The target is a cytosolic protein from Tumebacillus, or possibly one domain of it: MPRHIYNESYEECRSRFVTLVTDYCQYDLVVNYTSHFYGKALILHVQTKRFGVFDIHEVRDLQLLCDKLGIANLEDAQIVSDYLEDVMPTVYKTHEI

The starting binder is a nanobody, numbered sequentially along its chain: QVQLVESGGGLVQAGGSLRLSCAASGRIRKIRAAGWFRQAPGKEREFVAVVLWIDGDADYAHSVKGRFTISRDNAKNTVYLQMNSLKPEDTAVYYCAVDAKDIDGKSGVYWGQGTQVTVSS

Backbone model:
Amino acid sequence: MPRHIYNESYEECRSRFVTLVTDYCQYDLVVNYTSHFYGKALILHVQTKRFGVFDIHEVRDLQLLCDKLGIANLEDAQIVSDYLEDVMPTVYKTHEI
Amino acid sequence: QVQLVESGGGLVQAGGSLRLSCAASGRIRKIRAAGWFRQAPGKEREFVAVVLWIDGDADYAHSVKGRFTISRDNAKNTVYLQMNSLKPEDTAVYYCAVDAKDIDGKSGVYWGQGTQVTVSS
């Protein structure tokens, strides 16, 4: 192994790719259901190249979504939040119903 | 209050099929996901299948992949498990679970009482 690798692992996981279109802009989002973030999902906003690690409570925080993902306004953040809540139930992908 | 009613269990010969249903009723604003779990005597409850409500995307335990199909009917708030090519090791109590937001905006996971599936040799 190269001497600069402190830690390395492999995970097979699912990613969800979605395009949301609002009155103001288009949002290409990637939701990655990884185990590496202790039950939080990795969410990427392609247009802004910003990402964050979110749980279900954090995706409900509209200002946090704007700050972390670069969402244009609170109206759009509400649309993104509603979508993220629908694709991040606690049972899906972690198999914890 | 949300209530789940499971049905469709029973006794079946190996190689046979069963279809489980789970109807959610009560004060539901929306369902986000639903799944099936099972528990054989003396064993831990294990995951079987899950379906996301918004688009019907599904995932399965390795042991049932290709034999079982989960689906849902949005209009009826009902989740189904089609079980084909059943084996004796599929014998268990099958539990429905639903991740839902109630009319008060509270989110939670609700469990059914379970339905027995017995697969004989």

Every structure and binding outcome here is a computed prediction, and nothing has been measured.

Binder Ala33, in CDR1, has no assignable contacts, because the starting design has no reliable pose on the target. Is the Ala33 to Phe variant predicted to bind less well than this first running best?

Result: No, about as well. The aromatic ring leaves the pose uncertain, and the starting design stays.

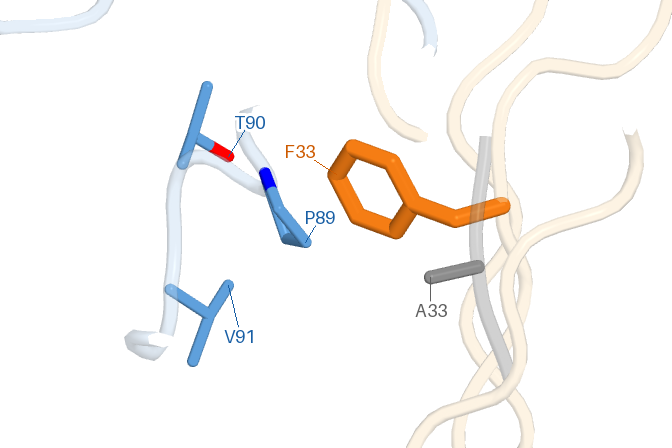
Ala33 to Phe near target Pro89, Thr90 and Val91, with the old side chain gray, the new one orange and target residues blue. Throughout, dashed lines are the polar contacts of just the one model drawn; a bond that most other predictions lack is treated as absent in the text.

Binder Asp55, in CDR2, likewise has no known partner. Should I prioritize Asp55 to Thr?

Result: No, predicted binding falls. The pose remains unsettled, so no contact explains the drop, though the lost negative charge may matter.

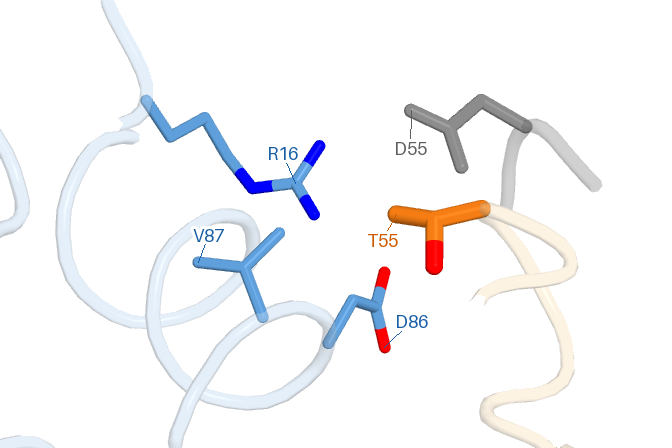
Asp55 to Thr, with target Arg16, Asp86 and Val87.

I'm considering Asp57 to Asn, another CDR2 position with undefined contacts. Is it expected to bind better or worse than the running best?

Result: Worse, again without a dependable pose. Asn keeps roughly the shape of Asp but is neutral, which suggests that the charge is useful.

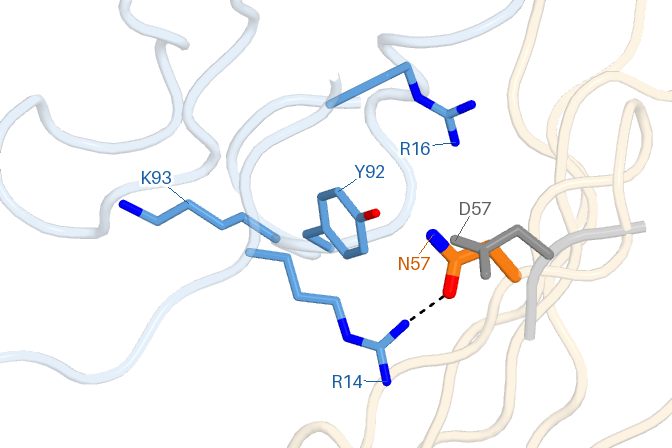
Asp57 to Asn, with target Arg14, Arg16 and Tyr92.

The next design pairs Leu52 to Met with Asp59 to Phe, both at CDR2 positions whose partners are unknown. Is it predicted to bind less well than the running best?

Result: Yes, less well. No clear pose emerges, and either mutation could be responsible.

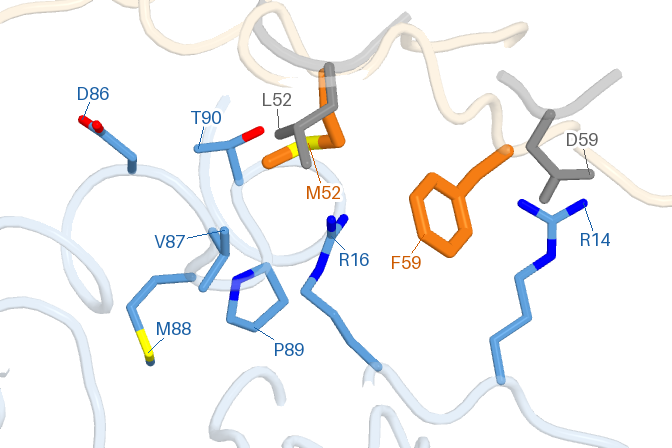
Leu52 to Met and Asp59 to Phe, with target Arg14, Arg16, Val87 and Pro89.

Binder Ala97 lies at the base of CDR3, with no established contacts. Should I prioritize Ala97 to Pro?

Result: There is no particular reason to, as predicted binding is about the same. Pro97 rests against target Val91, but this nonpolar contact brings no clear gain and is not carried forward.

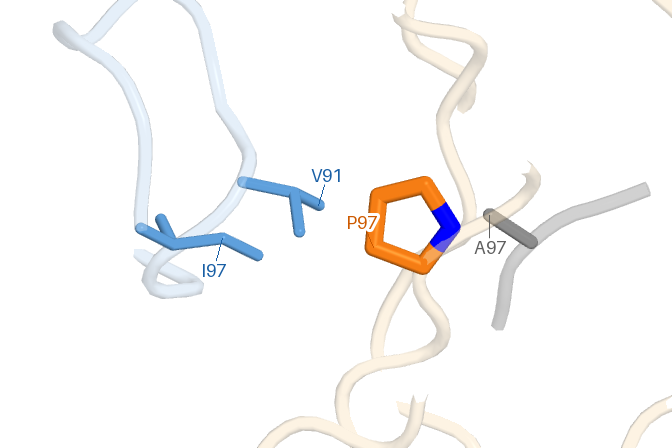
Ala97 to Pro, with target Val91 and Ile97.

What about Leu52 to Tyr on its own, with the CDR2 leucine still unplaced on the target? Is it expected to bind better or worse than the running best?

Result: Worse. The position may not suit a larger ring with a polar tip, but the pose is too uncertain to tell.

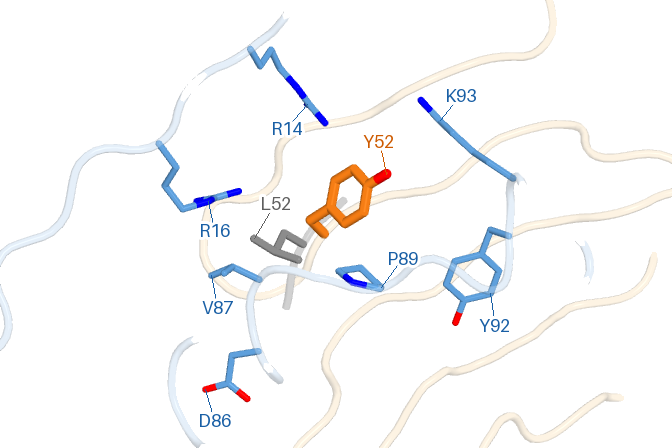
Leu52 to Tyr, with target Val87, Pro89 and Tyr92.

Another design combines Leu52 to Glu in CDR2 with Asp99 to Trp in CDR3, neither old residue having defined contacts. Is it predicted to bind less well than the running best?

Result: Yes, and it finds no reliable pose. One mutation puts a charge in place of a hydrophobic group and the other does the reverse; their effects cannot be separated.

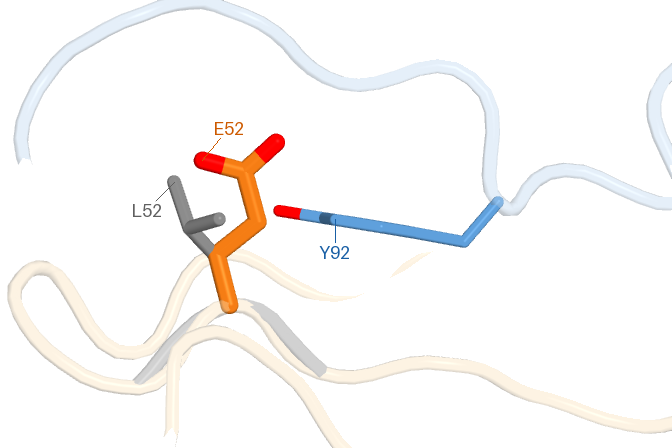
Leu52 to Glu near target Tyr92, with the old binder laid onto the new pose.

Binder Ile54 and Asp59, both in CDR2, have no assigned partners. Should I prioritize Ile54 to Ala together with Asp59 to Ser?

Result: No, predicted binding falls and the pose stays uncertain. The pair removes both nonpolar surface and a negative charge, and either loss might count.

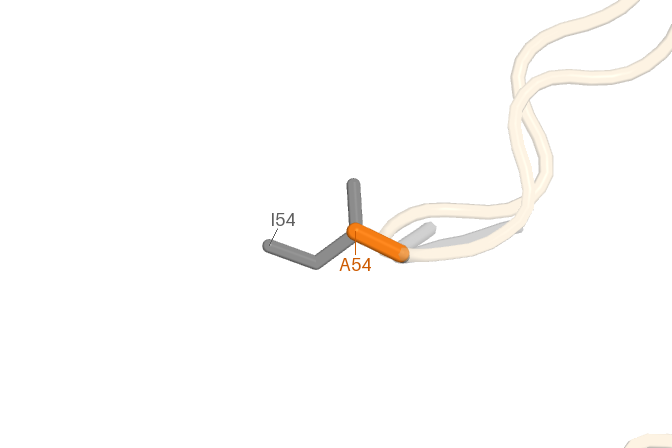
Ile54 to Ala, with the old binder laid onto the new pose and no target residue close enough to draw.

I'm weighing Asp55 to Asn, at the CDR2 aspartate whose contacts are still undefined. Is it expected to bind better or worse than the running best?

Result: Worse, with no settled pose. Both Thr and the similarly shaped Asn fall short here, pointing to the charge as the useful feature.

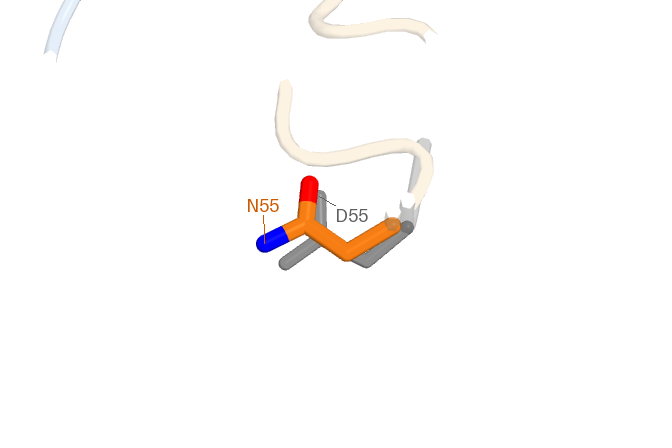
Asp55 to Asn, with the old binder laid onto the new pose and no target residue close enough to draw.

Arg29 to Ser in CDR1 comes with Ser107 to Ile in CDR3, and neither old residue has known contacts. Is this design predicted to bind less well than the running best?

Result: No, it is predicted to bind better and becomes the running best. The pose is now defined: Ile107 lies against target Ile56, Arg60 and Glu85, while Ser29 makes no consistent contact. Ile plausibly suits the target isoleucine and the carbon stems of the charged residues, but neither mutation is tested alone, so the gain belongs to the pair.

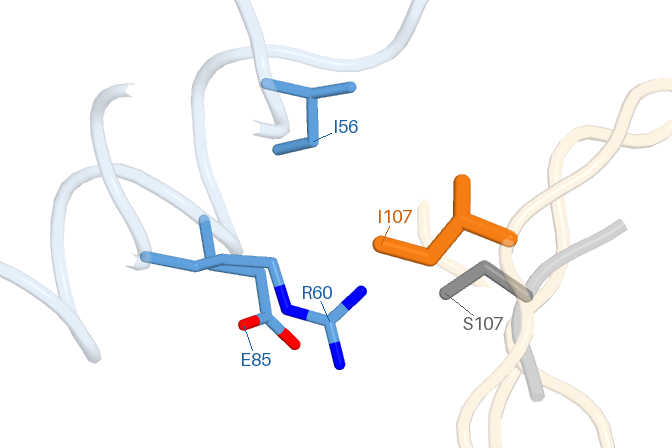
Ser107 to Ile, with target Ile56, Arg60 and Glu85.

In this running best, CDR3 Asp99 touches target Pro89 and Val91. It also hydrogen bonds to the Thr90 side chain and the backbone of Thr90 and Val91. Should I prioritize Asp99 to Pro?

Result: No, predicted binding falls sharply and the defined pose is lost. Proline's side chain cannot make those hydrogen bonds, and its rigid ring may also distort the loop.

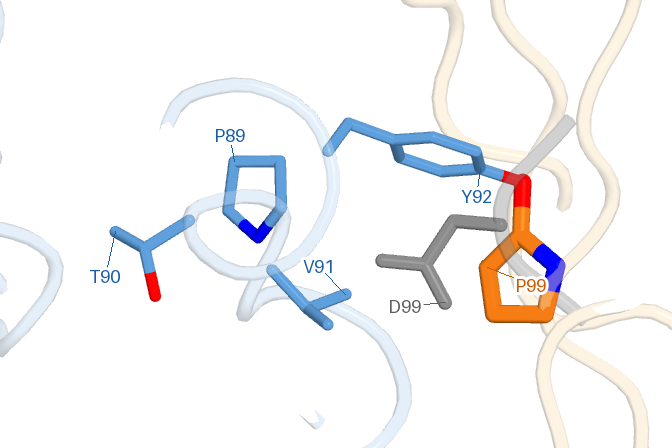
Asp99 to Pro, with target Pro89, Thr90 and Val91.

Binder Arg32, in CDR1, contacts target Ile56 and Pro89 and hydrogen bonds to the backbone of Glu85 and Met88. Is Arg32 to Trp expected to bind better or worse than the running best?

Result: Far worse, with no reliable pose left. The broad, stiff ring may not fit where the flexible arginine does.

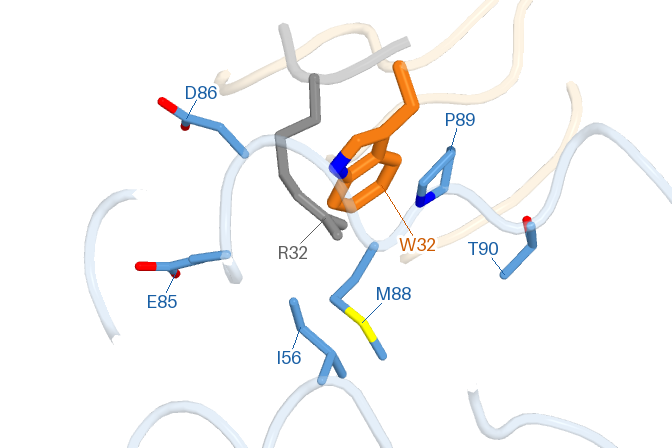
Arg32 to Trp, with target Ile56, Glu85, Met88 and Pro89.

Binder Ala34, in CDR1, has no steady contact with the target. Is the Ala34 to Phe variant predicted to bind less well than the running best?

Result: No, about as well, and it is not kept. Phe34 also stays off the target, which probably explains the lack of effect, although binder Trp111 picks up target Ile97.

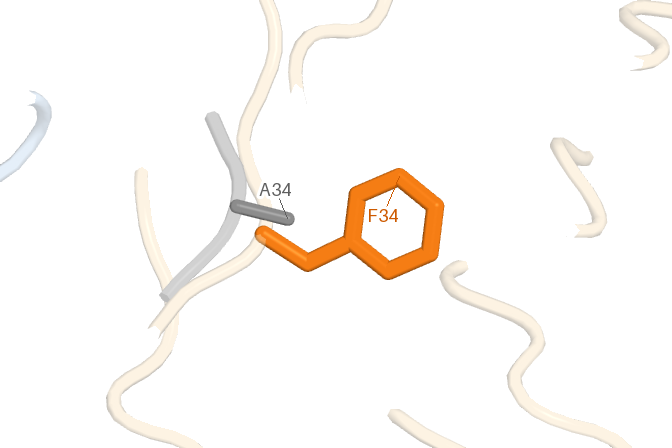
Ala34 to Phe, with no target residue close enough to draw.

Binder Ile54, in CDR2, leans on target Asp86. Should I prioritize Ile54 to Tyr?

Result: Yes, predicted binding rises, making this the running best. Tyr54 keeps target Asp86 and also reaches Tyr83 and Val87, so its ring probably covers more of this helical surface. Elsewhere, binder Ala33 shifts from target Pro89 to Thr90, binder Trp111 gains target Ile97, and binder Leu52 loses target Val87 and Pro89.

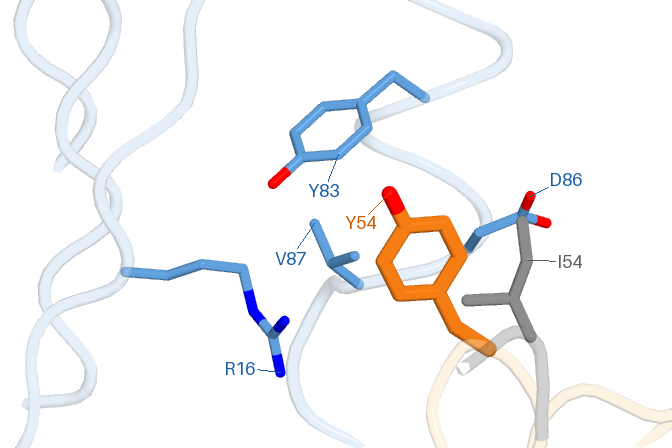
Ile54 to Tyr, with target Tyr83, Asp86 and Val87.

Binder Gly105, in CDR3, hydrogen bonds through its backbone to target Arg60. Is Gly105 to Ser expected to bind better or worse than the running best?

Result: Neither, it is about the same, so Gly stays. Ser105 makes the same backbone bond, and its side chain appears to add nothing. A few contacts shift elsewhere without a net gain.

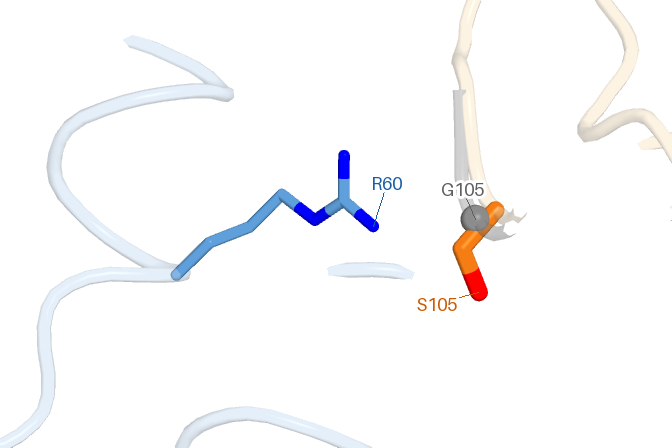
Gly105 to Ser, with target Arg60.

CDR1 Arg32 now touches target Ile56 and still hydrogen bonds to the backbone of Glu85 and Met88. Is the Arg32 to Leu variant predicted to bind less well than the running best?

Result: No, it is predicted to bind far better and takes over as the running best. Leu32 trades those contacts for packing against target Pro89. Binder Ala33 moves from target Thr90 to Pro89, while binder Val50 and Leu52 gain target Val91 and Val87, respectively. Binder Phe37 loses target Tyr92, and binder Asp99 loses its bond to the target's Thr90 side chain. Given the Trp result, the likely lesson is that a compact hydrophobic side chain fits this spot better than a long charged one or a bulky ring.

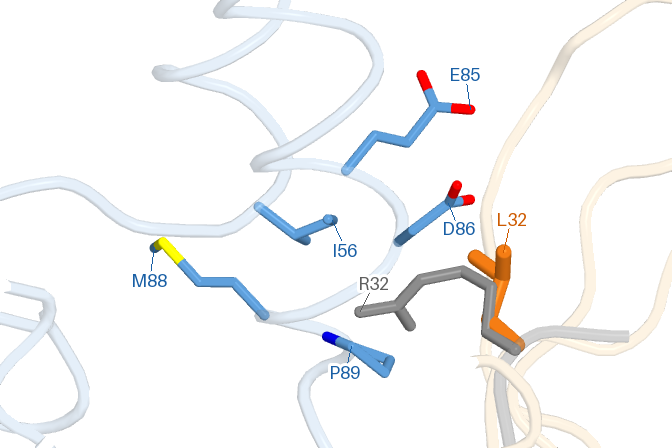
Arg32 to Leu, with target Ile56, Glu85, Met88 and Pro89.

The best design overall carries Arg29 to Ser, Arg32 to Leu, Ile54 to Tyr and Ser107 to Ile. It has a confidently modelled interface and is predicted to bind far better than the start: QVQLVESGGGLVQAGGSLRLSCAASGRISKILAAGWFRQAPGKEREFVAVVLWYDGDADYAHSVKGRFTISRDNAKNTVYLQMNSLKPEDTAVYYCAVDAKDIDGKIGVYWGQGTQVTVSS

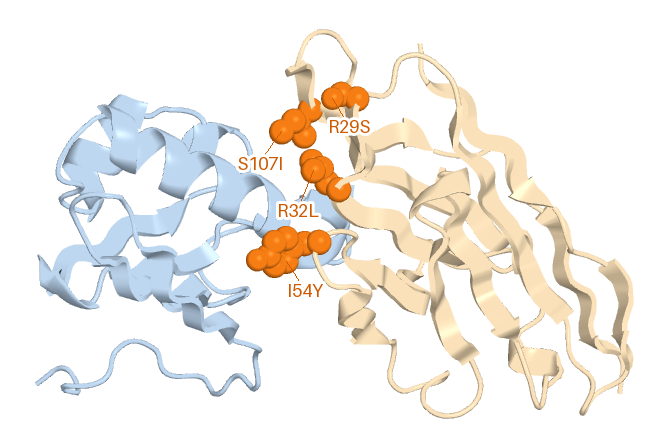
The final complex, with the target pale blue, the binder pale orange and the changed side chains as orange spheres.

The predictions favor nonpolar cover for target Val87, Pro89, Val91 and Tyr92, supplied by binder Leu32, Ala33, Val50, Leu52 and Val109. They also favor Tyr at binder position 54, against target Tyr83, Asp86 and Val87. Binder Ile107 covers target Ile56, Arg60 and Glu85, though its benefit is seen only alongside Ser29. Framework Phe37, Arg45, Phe47 and Trp111 extend the interface toward target His95 and Ile97.

Around this core, the modelled interface pairs opposite charges. Binder Asp55 meets target Arg16, and binder Asp57 and Asp59 meet target Arg14, which may explain the earlier losses on neutralizing positions 55 and 57. Binder Lys30 and Lys101 pair with target Asp86 and Glu85, respectively. Binder Asp99 holds the target backbone at Thr90 and Val91.

The predictions favor keeping these aspartates and avoiding Trp at binder position 32, Tyr at 52 and Pro at 99. Larger side chains at 33, 34, 97 and 105 offer no predicted gain in the designs tried.